# Antibody Mutations Against a *Marchantia* EthD Domain Protein

## The starting design and how it sits

The target is an EthD domain-containing protein from the liverwort *Marchantia polymorpha*, and the binder is an antibody Fv, a heavy and a light variable domain.

Target sequence: MVRRRVVLKLTGFVKRKEGMSFEEFDHHWTNNHGPLLASLPIFKEKLIKYSQIHVRQTDMNSSLSKGLPMMMGYDGIMEAYAEKMEDFVALFESEEYKSLVIPDEERFVDRSQFKMFIGYEEIHWDRDDDKSFSS

Starting antibody sequence: VH: EVQLQQSGPELEKPGASVKISCKASGYTSTNYYFNWVKQSNGKSLEWIGNIDPASGKTSYNQKFKGRATLTVDKSSSTAYMQLKSLTSEDSAVYYCARDHVVDDSKYYWGQGTTLTVSS VL: DIQMTQSPASLSASVGETVTITCRASKNIVFFLAWYQQKQGKSPQLLVYNAKNLVEGVPSRFSGSGSGTQFSLKINSLQPEDFGSYYCQHYTPYLRTFGGGTKLEIK

This is the structural model for those sequences.
Amino acid sequence: MVRRRVVLKLTGFVKRKEGMSFEEFDHHWTNNHGPLLASLPIFKEKLIKYSQIHVRQTDMNSSLSKGLPMMMGYDGIMEAYAEKMEDFVALFESEEYKSLVIPDEERFVDRSQFKMFIGYEEIHWDRDDDKSFSS
Amino acid sequence: EVQLQQSGPELEKPGASVKISCKASGYTSTNYYFNWVKQSNGKSLEWIGNIDPASGKTSYNQKFKGRATLTVDKSSSTAYMQLKSLTSEDSAVYYCARDHVVDDSKYYWGQGTTLTVSS
Amino acid sequence: DIQMTQSPASLSASVGETVTITCRASKNIVFFLAWYQQKQGKSPQLLVYNAKNLVEGVPSRFSGSGSGTQFSLKINSLQPEDFGSYYCQHYTPYLRTFGGGTKLEIK
């Protein structure tokens, strides 16, 4: 049975600031930016979940990935879940986002190349959903 | 090692303009902002603004917006601050400073440039 | 705009004493606060970043604390070389705001 989440998922494509190494980008995103967001009550209030996908250079350059249509030019993906579009809008219009989050993003992200889309997630198969038989 | 060398002392008349330079050596990265800071009477520190040498983007303290202009020459790693319509209240020591875009422990100051504005 | 209120404006203390300088932000700045020391005739020098992290080489008798809107710099067992001026600063890529400074005089 296909499951569709009753909540919205925002997927954002992140490119690092020009002249920045991937290591510098990766370190700041994990150790500074993520914790900054987690420290802001409005992010916990409006978002059900937030996660980061960090590019793994070994996998992108692997002989196993050769010939695959790899999407180049982005250094990571952020994902966020909210109940409704109004929650994303309220978050992006908040003083905390404007005065604390955007300035931190300008340190390590090329915001002019950030792309996002919003939709519903349909789960066609999930191995972890079959936990009803454990005893 | 990062070193910042500023241009020498300036003596100007009210109403004139001045341009102070700050040359960075010991690195070539665009991962540092150039900041400009005014110190009046050896006490008050006021941030004037900064420039991101990677993009050329500037930010200004509202007090100086319209009077201060920040530029950078990436090929020589040299930043400039131009201040126009000088008054005696602009007499101060002006510092350039560089801070790393993501490593907050890396912050370097120039030696300062003394500006005297007198009639 | 962010206002930084630093106190006291001046402070006299004897060698060996412990002193505390405070800084209050007009808005929540989380931990984006630095402390600087400036000795007479010299450029400011960074002591503390991210409210509580000491720069390499700064003596351990210095400590920073606080978050949100209230911050402190503490100097334990004051030494003669600690005299000078101290400044807090809130920082972002768009704005840097200094506190009014504290002149520390050693008796």

Residues are numbered sequentially along each chain shown. The structures are computed, and the effect of every sequence change is likewise inferred from how a structure prediction model judges the interface; nothing here is measured.

In the starting model, the antibody sits over a target loop around K17 to M20 and neighboring helical residues. The heavy chain handles most of the charge. In CDR-H2, D52 forms a salt bridge with target K17 and K57 forms one with target E106. In CDR-H3, D104 pairs with target R107, H100 hydrogen-bonds to target E24, and V101 hydrogen-bonds to R107 through its own backbone, while V102 packs against M20, H28 and R107. N31 in CDR-H1 adds a hydrogen bond to E24. The light chain is greasier: V30 and F32 in CDR-L1 rest on target L36, and P93 and Y94 in CDR-L3 pack around P103, with Y94 also hydrogen-bonding to E106.

Each trial below is compared with the parent sequence, meaning the best design so far.

## Trial 1: heavy Y33→D and light Y94→F

Heavy Y33, in CDR-H1, lightly touches target K17, E106 and R107. Light Y94 packs on P103 and E106 and hydrogen-bonds to E106. Changing both together brings a predicted loss, and the parent sequence stays. The model no longer places either new residue reliably. Phenylalanine keeps the ring but lacks the hydroxyl, so the lost hydrogen bond to E106 probably contributes, though the pair cannot be separated.

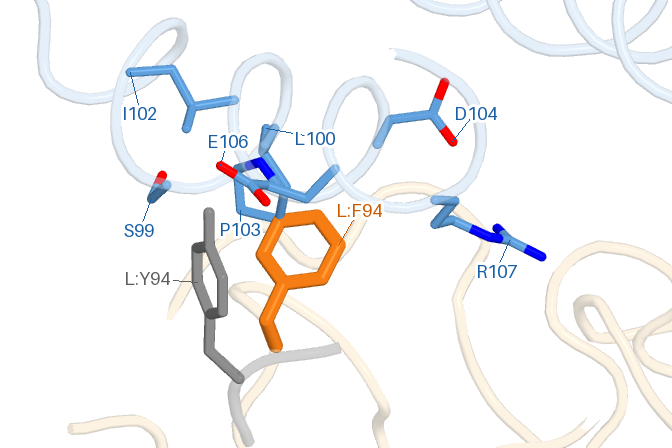
Light Y94→F, with the old side chain in gray, the new one in orange laid onto the earlier design's pose, and target residues including P103, E106 and R107 in blue. The close-ups each come from a single predicted structure, whose polar contacts are dashed; a bond that most other predictions lack is treated as absent in the text.

## Trial 2: heavy D52→R

Here a single mutation reverses the charge of heavy D52, the CDR-H2 partner of target K17. The outcome is a predicted loss, so D52 stays. No dependable position emerges for R52. The likely reason is simple: arginine and K17 are both positive, so an attraction becomes a repulsion.

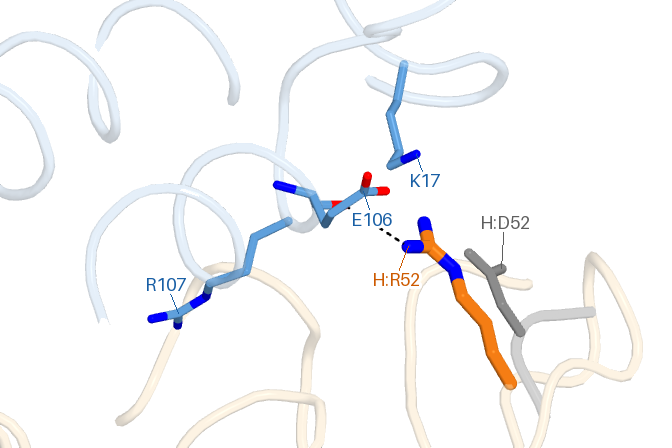
Heavy D52→R, shown with target K17, E106 and R107.

## Trial 3: heavy V101→T and light Y94→I

Heavy V101, in CDR-H3, offers its backbone to target R107; light Y94 is again the residue at P103 and E106. This pair also gives a predicted loss and is not carried forward. Neither replacement settles into a trustworthy pose. Isoleucine has neither the aromatic ring nor the hydroxyl of tyrosine, which may explain part of the result, but the share due to T101 is unknown.

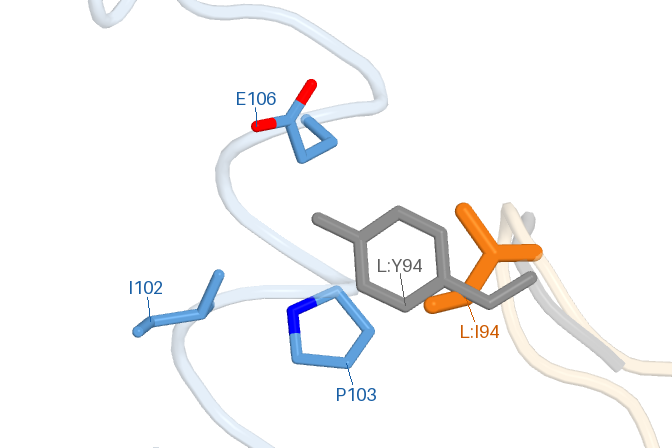
Light Y94→I, laid onto the earlier design's pose, near target I102, P103 and E106.

## Trial 4: heavy N31→G

Heavy N31 sits in CDR-H1 and hydrogen-bonds to target E24. Replacing it with glycine, alone, yields a predicted loss; the parent sequence keeps N31. The modelled position of G31 is uncertain, but glycine has no side chain with which to restore that hydrogen bond, a plausible cause.

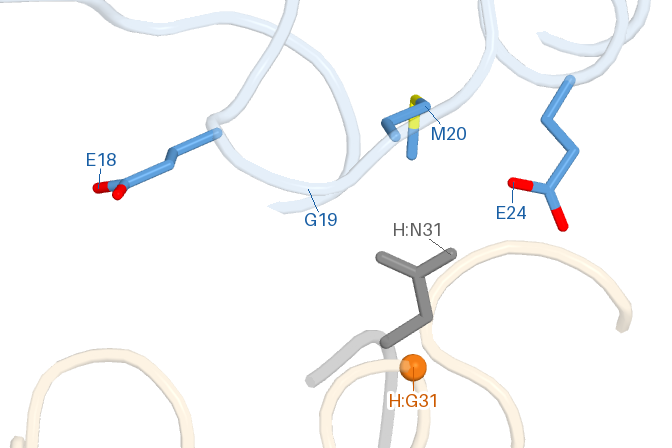
Heavy N31→G, with target E18, G19, M20 and E24.

## Trial 5: heavy D52→F and heavy K57→Y

Both mutations fall in CDR-H2, and each removes a charge: D52 pairs with target K17, K57 with target E106. The double change is a predicted loss and is dropped. The new aromatics have no reliable placement. Neither can form a salt bridge, so losing two charge pairs at once is the probable problem, with no way to divide the blame.

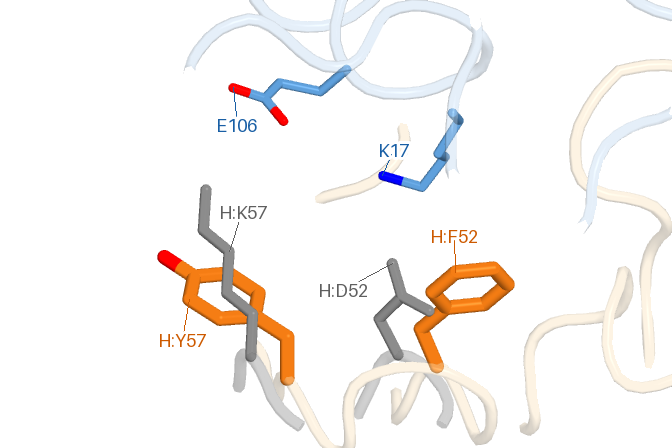
Heavy D52→F and K57→Y beside target K17 and E106.

## Trial 6: heavy D52→N and heavy V101→I

Asparagine is close to aspartate in size but neutral, so this mutation tests the charge facing target K17. Alongside it, V101, whose backbone bonds to target R107, becomes the bulkier isoleucine. Together they produce a predicted loss, leaving the parent sequence unchanged. The model is unsure of both residues. The missing negative charge at 52 is a reasonable suspect, but I101 could also matter.

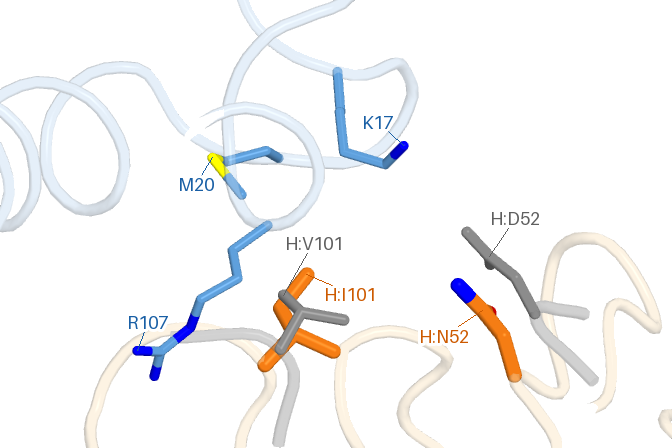
Heavy D52→N and V101→I around target K17, M20 and R107.

## Trial 7: heavy Y33→V and heavy H100→E

Y33 makes its light contacts with target K17, E106 and R107, while H100 in CDR-H3 hydrogen-bonds to target E24. Swapping both results in a predicted loss, and neither is kept. Their new positions are not well defined. Glutamate at 100 would put a negative charge near the negative E24, which likely disfavors the pair; the effect of V33 cannot be isolated.

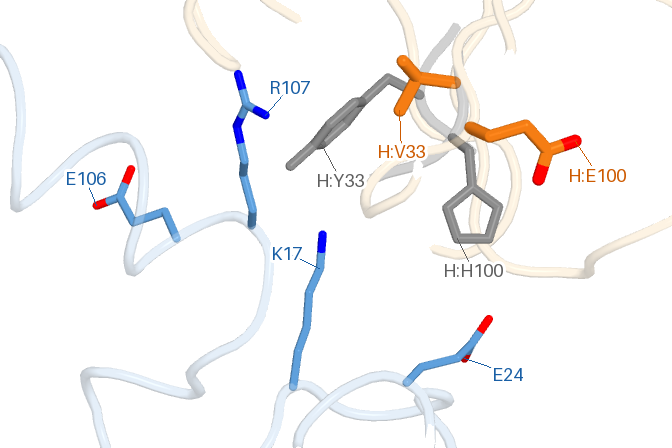
Heavy Y33→V and H100→E, with target K17, E24, E106 and R107.

## Trial 8: heavy D52→S and light V30→L

Serine removes the charge that D52 directs at target K17, and light V30, which packs on target L36 from CDR-L1, gains some bulk as leucine. The combination shows a predicted loss and goes no further. Neither residue is confidently placed. The neutral serine cannot replace the salt bridge, which probably hurts; whether L30 helps or harms stays open.

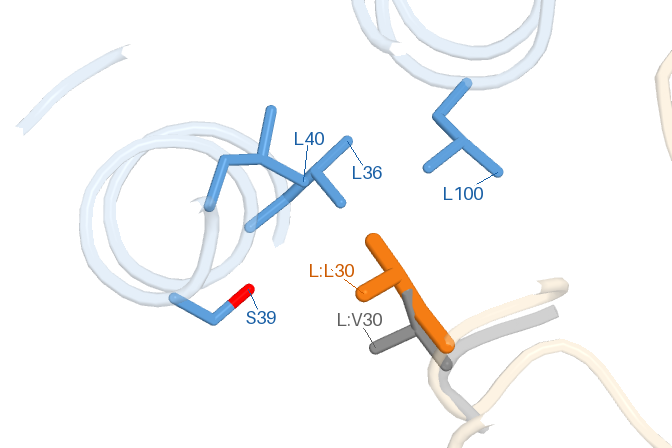
Light V30→L near target L36, S39, L40 and L100.

## Trial 9: light Y94→W

Light Y94, packed on target P103 and E106 with a hydrogen bond to E106, becomes tryptophan, the only mutation in this trial. There is a predicted gain, and W94 joins the parent sequence. It packs on I102 as well as P103 and E106, though the hydrogen bond to E106 is absent from this model. The larger aromatic surface likely makes up for it.

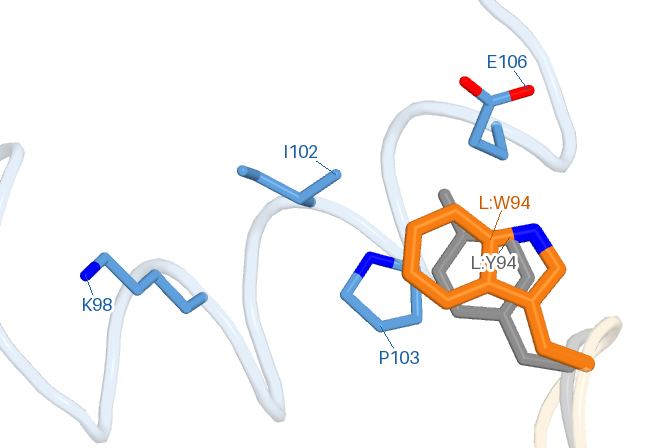
Light Y94→W against target K98, I102, P103 and E106.

## Trial 10: heavy Y33→H and light N28→D

Heavy Y33 still only grazes target K17, E106 and R107, and light N28 in CDR-L1 lightly touches target L100. Changing both causes a large predicted loss, so the parent sequence is retained. No reliable pose is available for either. Such slight starting contacts do not explain the size of the drop, nor show which mutation drives it.

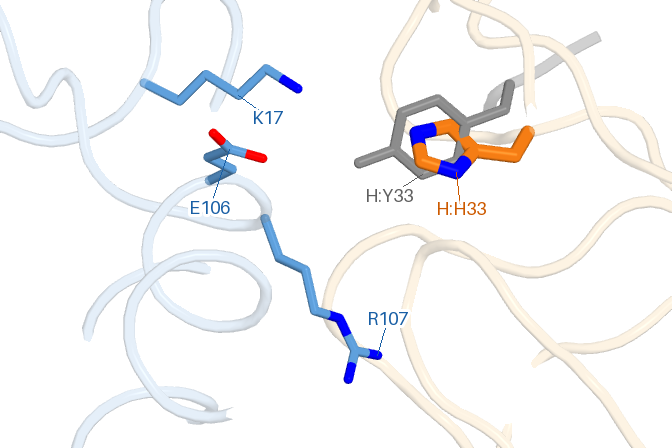
Heavy Y33→H with target K17, E106 and R107.

## Trial 11: heavy D99→E and heavy D104→F

Both positions lie in CDR-H3. D99 has no steady target contact, whereas D104 forms a salt bridge with target R107. The pair gives a large predicted gain and is carried forward. E99 now forms the salt bridge with R107, and F104 packs on H28, N32 and R107. The likely benefit is that the charge pair survives while an aromatic adds packing. V102 loses a backbone hydrogen bond to R107, and light T92 its packing on P103, but light F31 gains contact with P35. The two mutations cannot be credited separately.

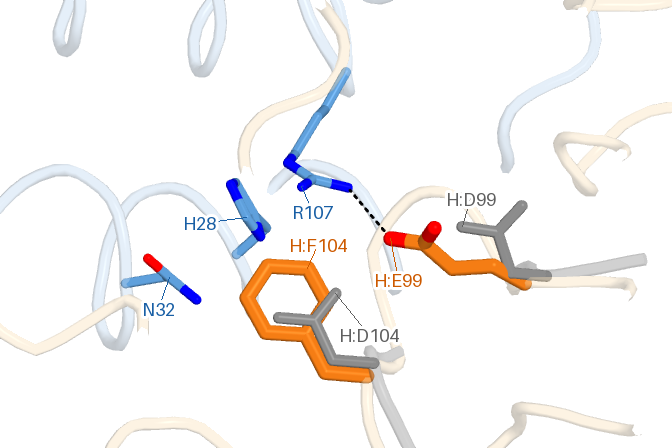
Heavy D99→E and D104→F around target H28, N32 and R107.

## Trial 12: heavy N31→V and heavy V101→I

In the current parent sequence, N31 lightly touches target G19 and E24, and V101 keeps its backbone hydrogen bond to R107. The double mutation is a predicted loss and is set aside. V31 still makes only light contacts, now including M20, while I101 keeps the backbone bond and packs on R107. Light V30 loses its packing on L40, and light W94 its hydrogen bond to E106. Valine's inability to hydrogen-bond through its side chain may count against it, but the local contacts do not settle the matter.

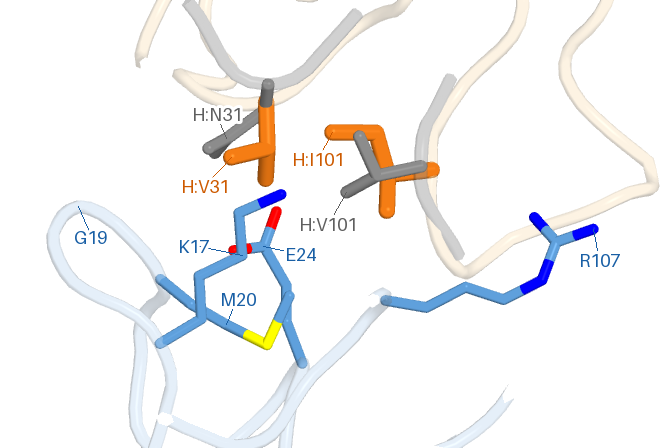
Heavy N31→V and V101→I near target K17, G19, M20, E24 and R107.

## Trial 13: heavy V101→L and light P93→G

V101 again contributes its backbone bond to target R107, and light P93 packs on target P103 and R107. Together the mutations bring a predicted gain, and both enter the parent sequence. L101 keeps the backbone bond and packs on K17, M20 and R107; G93 only brushes S99, L100 and P103. Leucine's added hydrophobic surface is the likelier source of benefit, although G93 is untested alone.

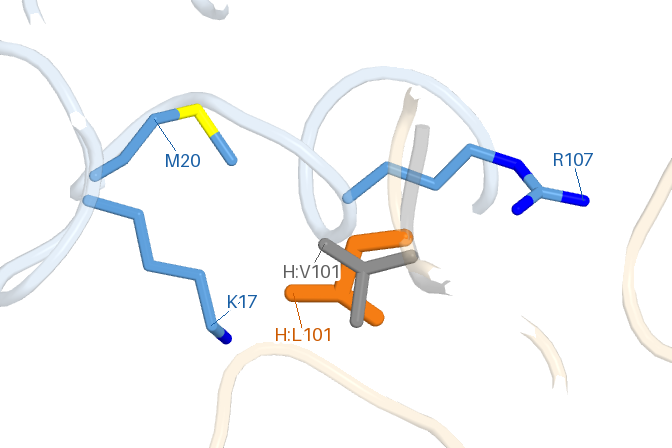
Heavy V101→L with target K17, M20 and R107.

## Trial 14: light R96→Q

Light R96, in CDR-L3, lies close to target R107, positive beside positive. Making it a neutral glutamine leaves the prediction essentially unchanged, and the parent sequence keeps R96. Q96 touches R107 lightly, but the backbone hydrogen bond from light Y91 to R107 disappears. That loss may offset the relief from like charges.

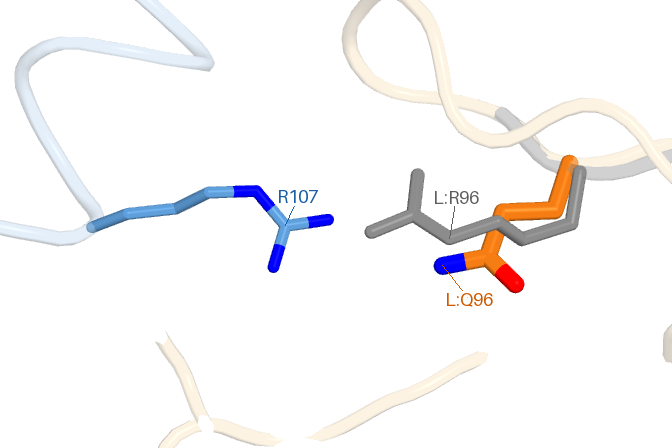
Light R96→Q beside target R107.

## Trial 15: heavy E99→P and light N28→S

Heavy E99 holds the salt bridge to target R107, and light N28 lightly touches target S39. Replacing both leads to a large predicted loss, so neither is adopted. P99 and S28 make no steady target contact, and L101 no longer packs on R107. Proline is uncharged and cannot form the salt bridge, a likely major cause, though S28 changes too. A regained hydrogen bond from N31 to E24 evidently does not compensate.

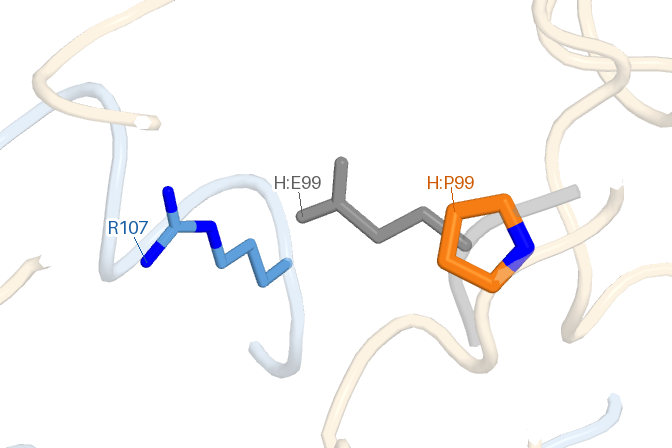
Heavy E99→P with target R107.

## The final design

The best design is the parent sequence from trial 13, carrying light W94 and G93 and heavy E99, F104 and L101. It shows a large predicted gain over the start.

Final antibody sequence: VH: EVQLQQSGPELEKPGASVKISCKASGYTSTNYYFNWVKQSNGKSLEWIGNIDPASGKTSYNQKFKGRATLTVDKSSSTAYMQLKSLTSEDSAVYYCAREHLVDFSKYYWGQGTTLTVSS VL: DIQMTQSPASLSASVGETVTITCRASKNIVFFLAWYQQKQGKSPQLLVYNAKNLVEGVPSRFSGSGSGTQFSLKINSLQPEDFGSYYCQHYTGWLRTFGGGTKLEIK

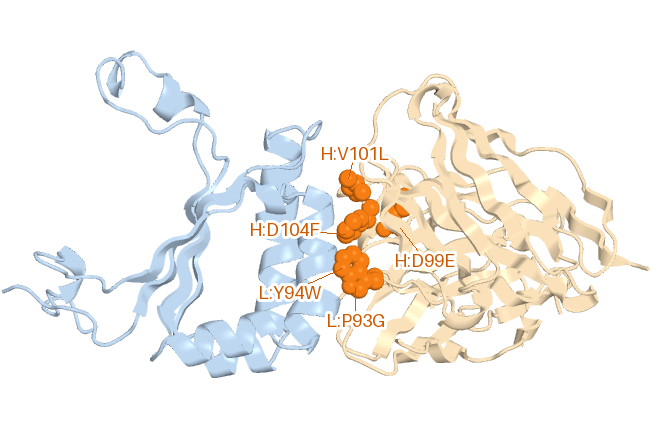
The whole final complex, with the target in pale blue, the binder in pale orange, and the side chains that differ from the start as orange spheres.

## What this target wants from a binder

The predictions favor a negative side chain facing K17. Heavy D52 does this job, and arginine there is a predicted loss on its own; the neutral replacements also lose, but always with a partner mutation. R107 is the other charged anchor. It favors an acidic partner, now heavy E99, surrounded by packing from heavy L101 and F104.

Around I102, P103 and E106, a large aromatic at light 94 is favored: tryptophan gains alone, while phenylalanine and isoleucine appear only in losing pairs. At heavy 31, keep a polar side chain that can hydrogen-bond near G19 and E24, since glycine alone loses. At heavy 101, leucine looks better than threonine or isoleucine, though every test there came with another mutation.

Heavy Y33 and H100 are best left alone, with the caution that their replacements were never tested singly. Avoid positive charge facing K17 and, more tentatively, negative charge facing E24. Light 96 tolerates glutamine without clear benefit.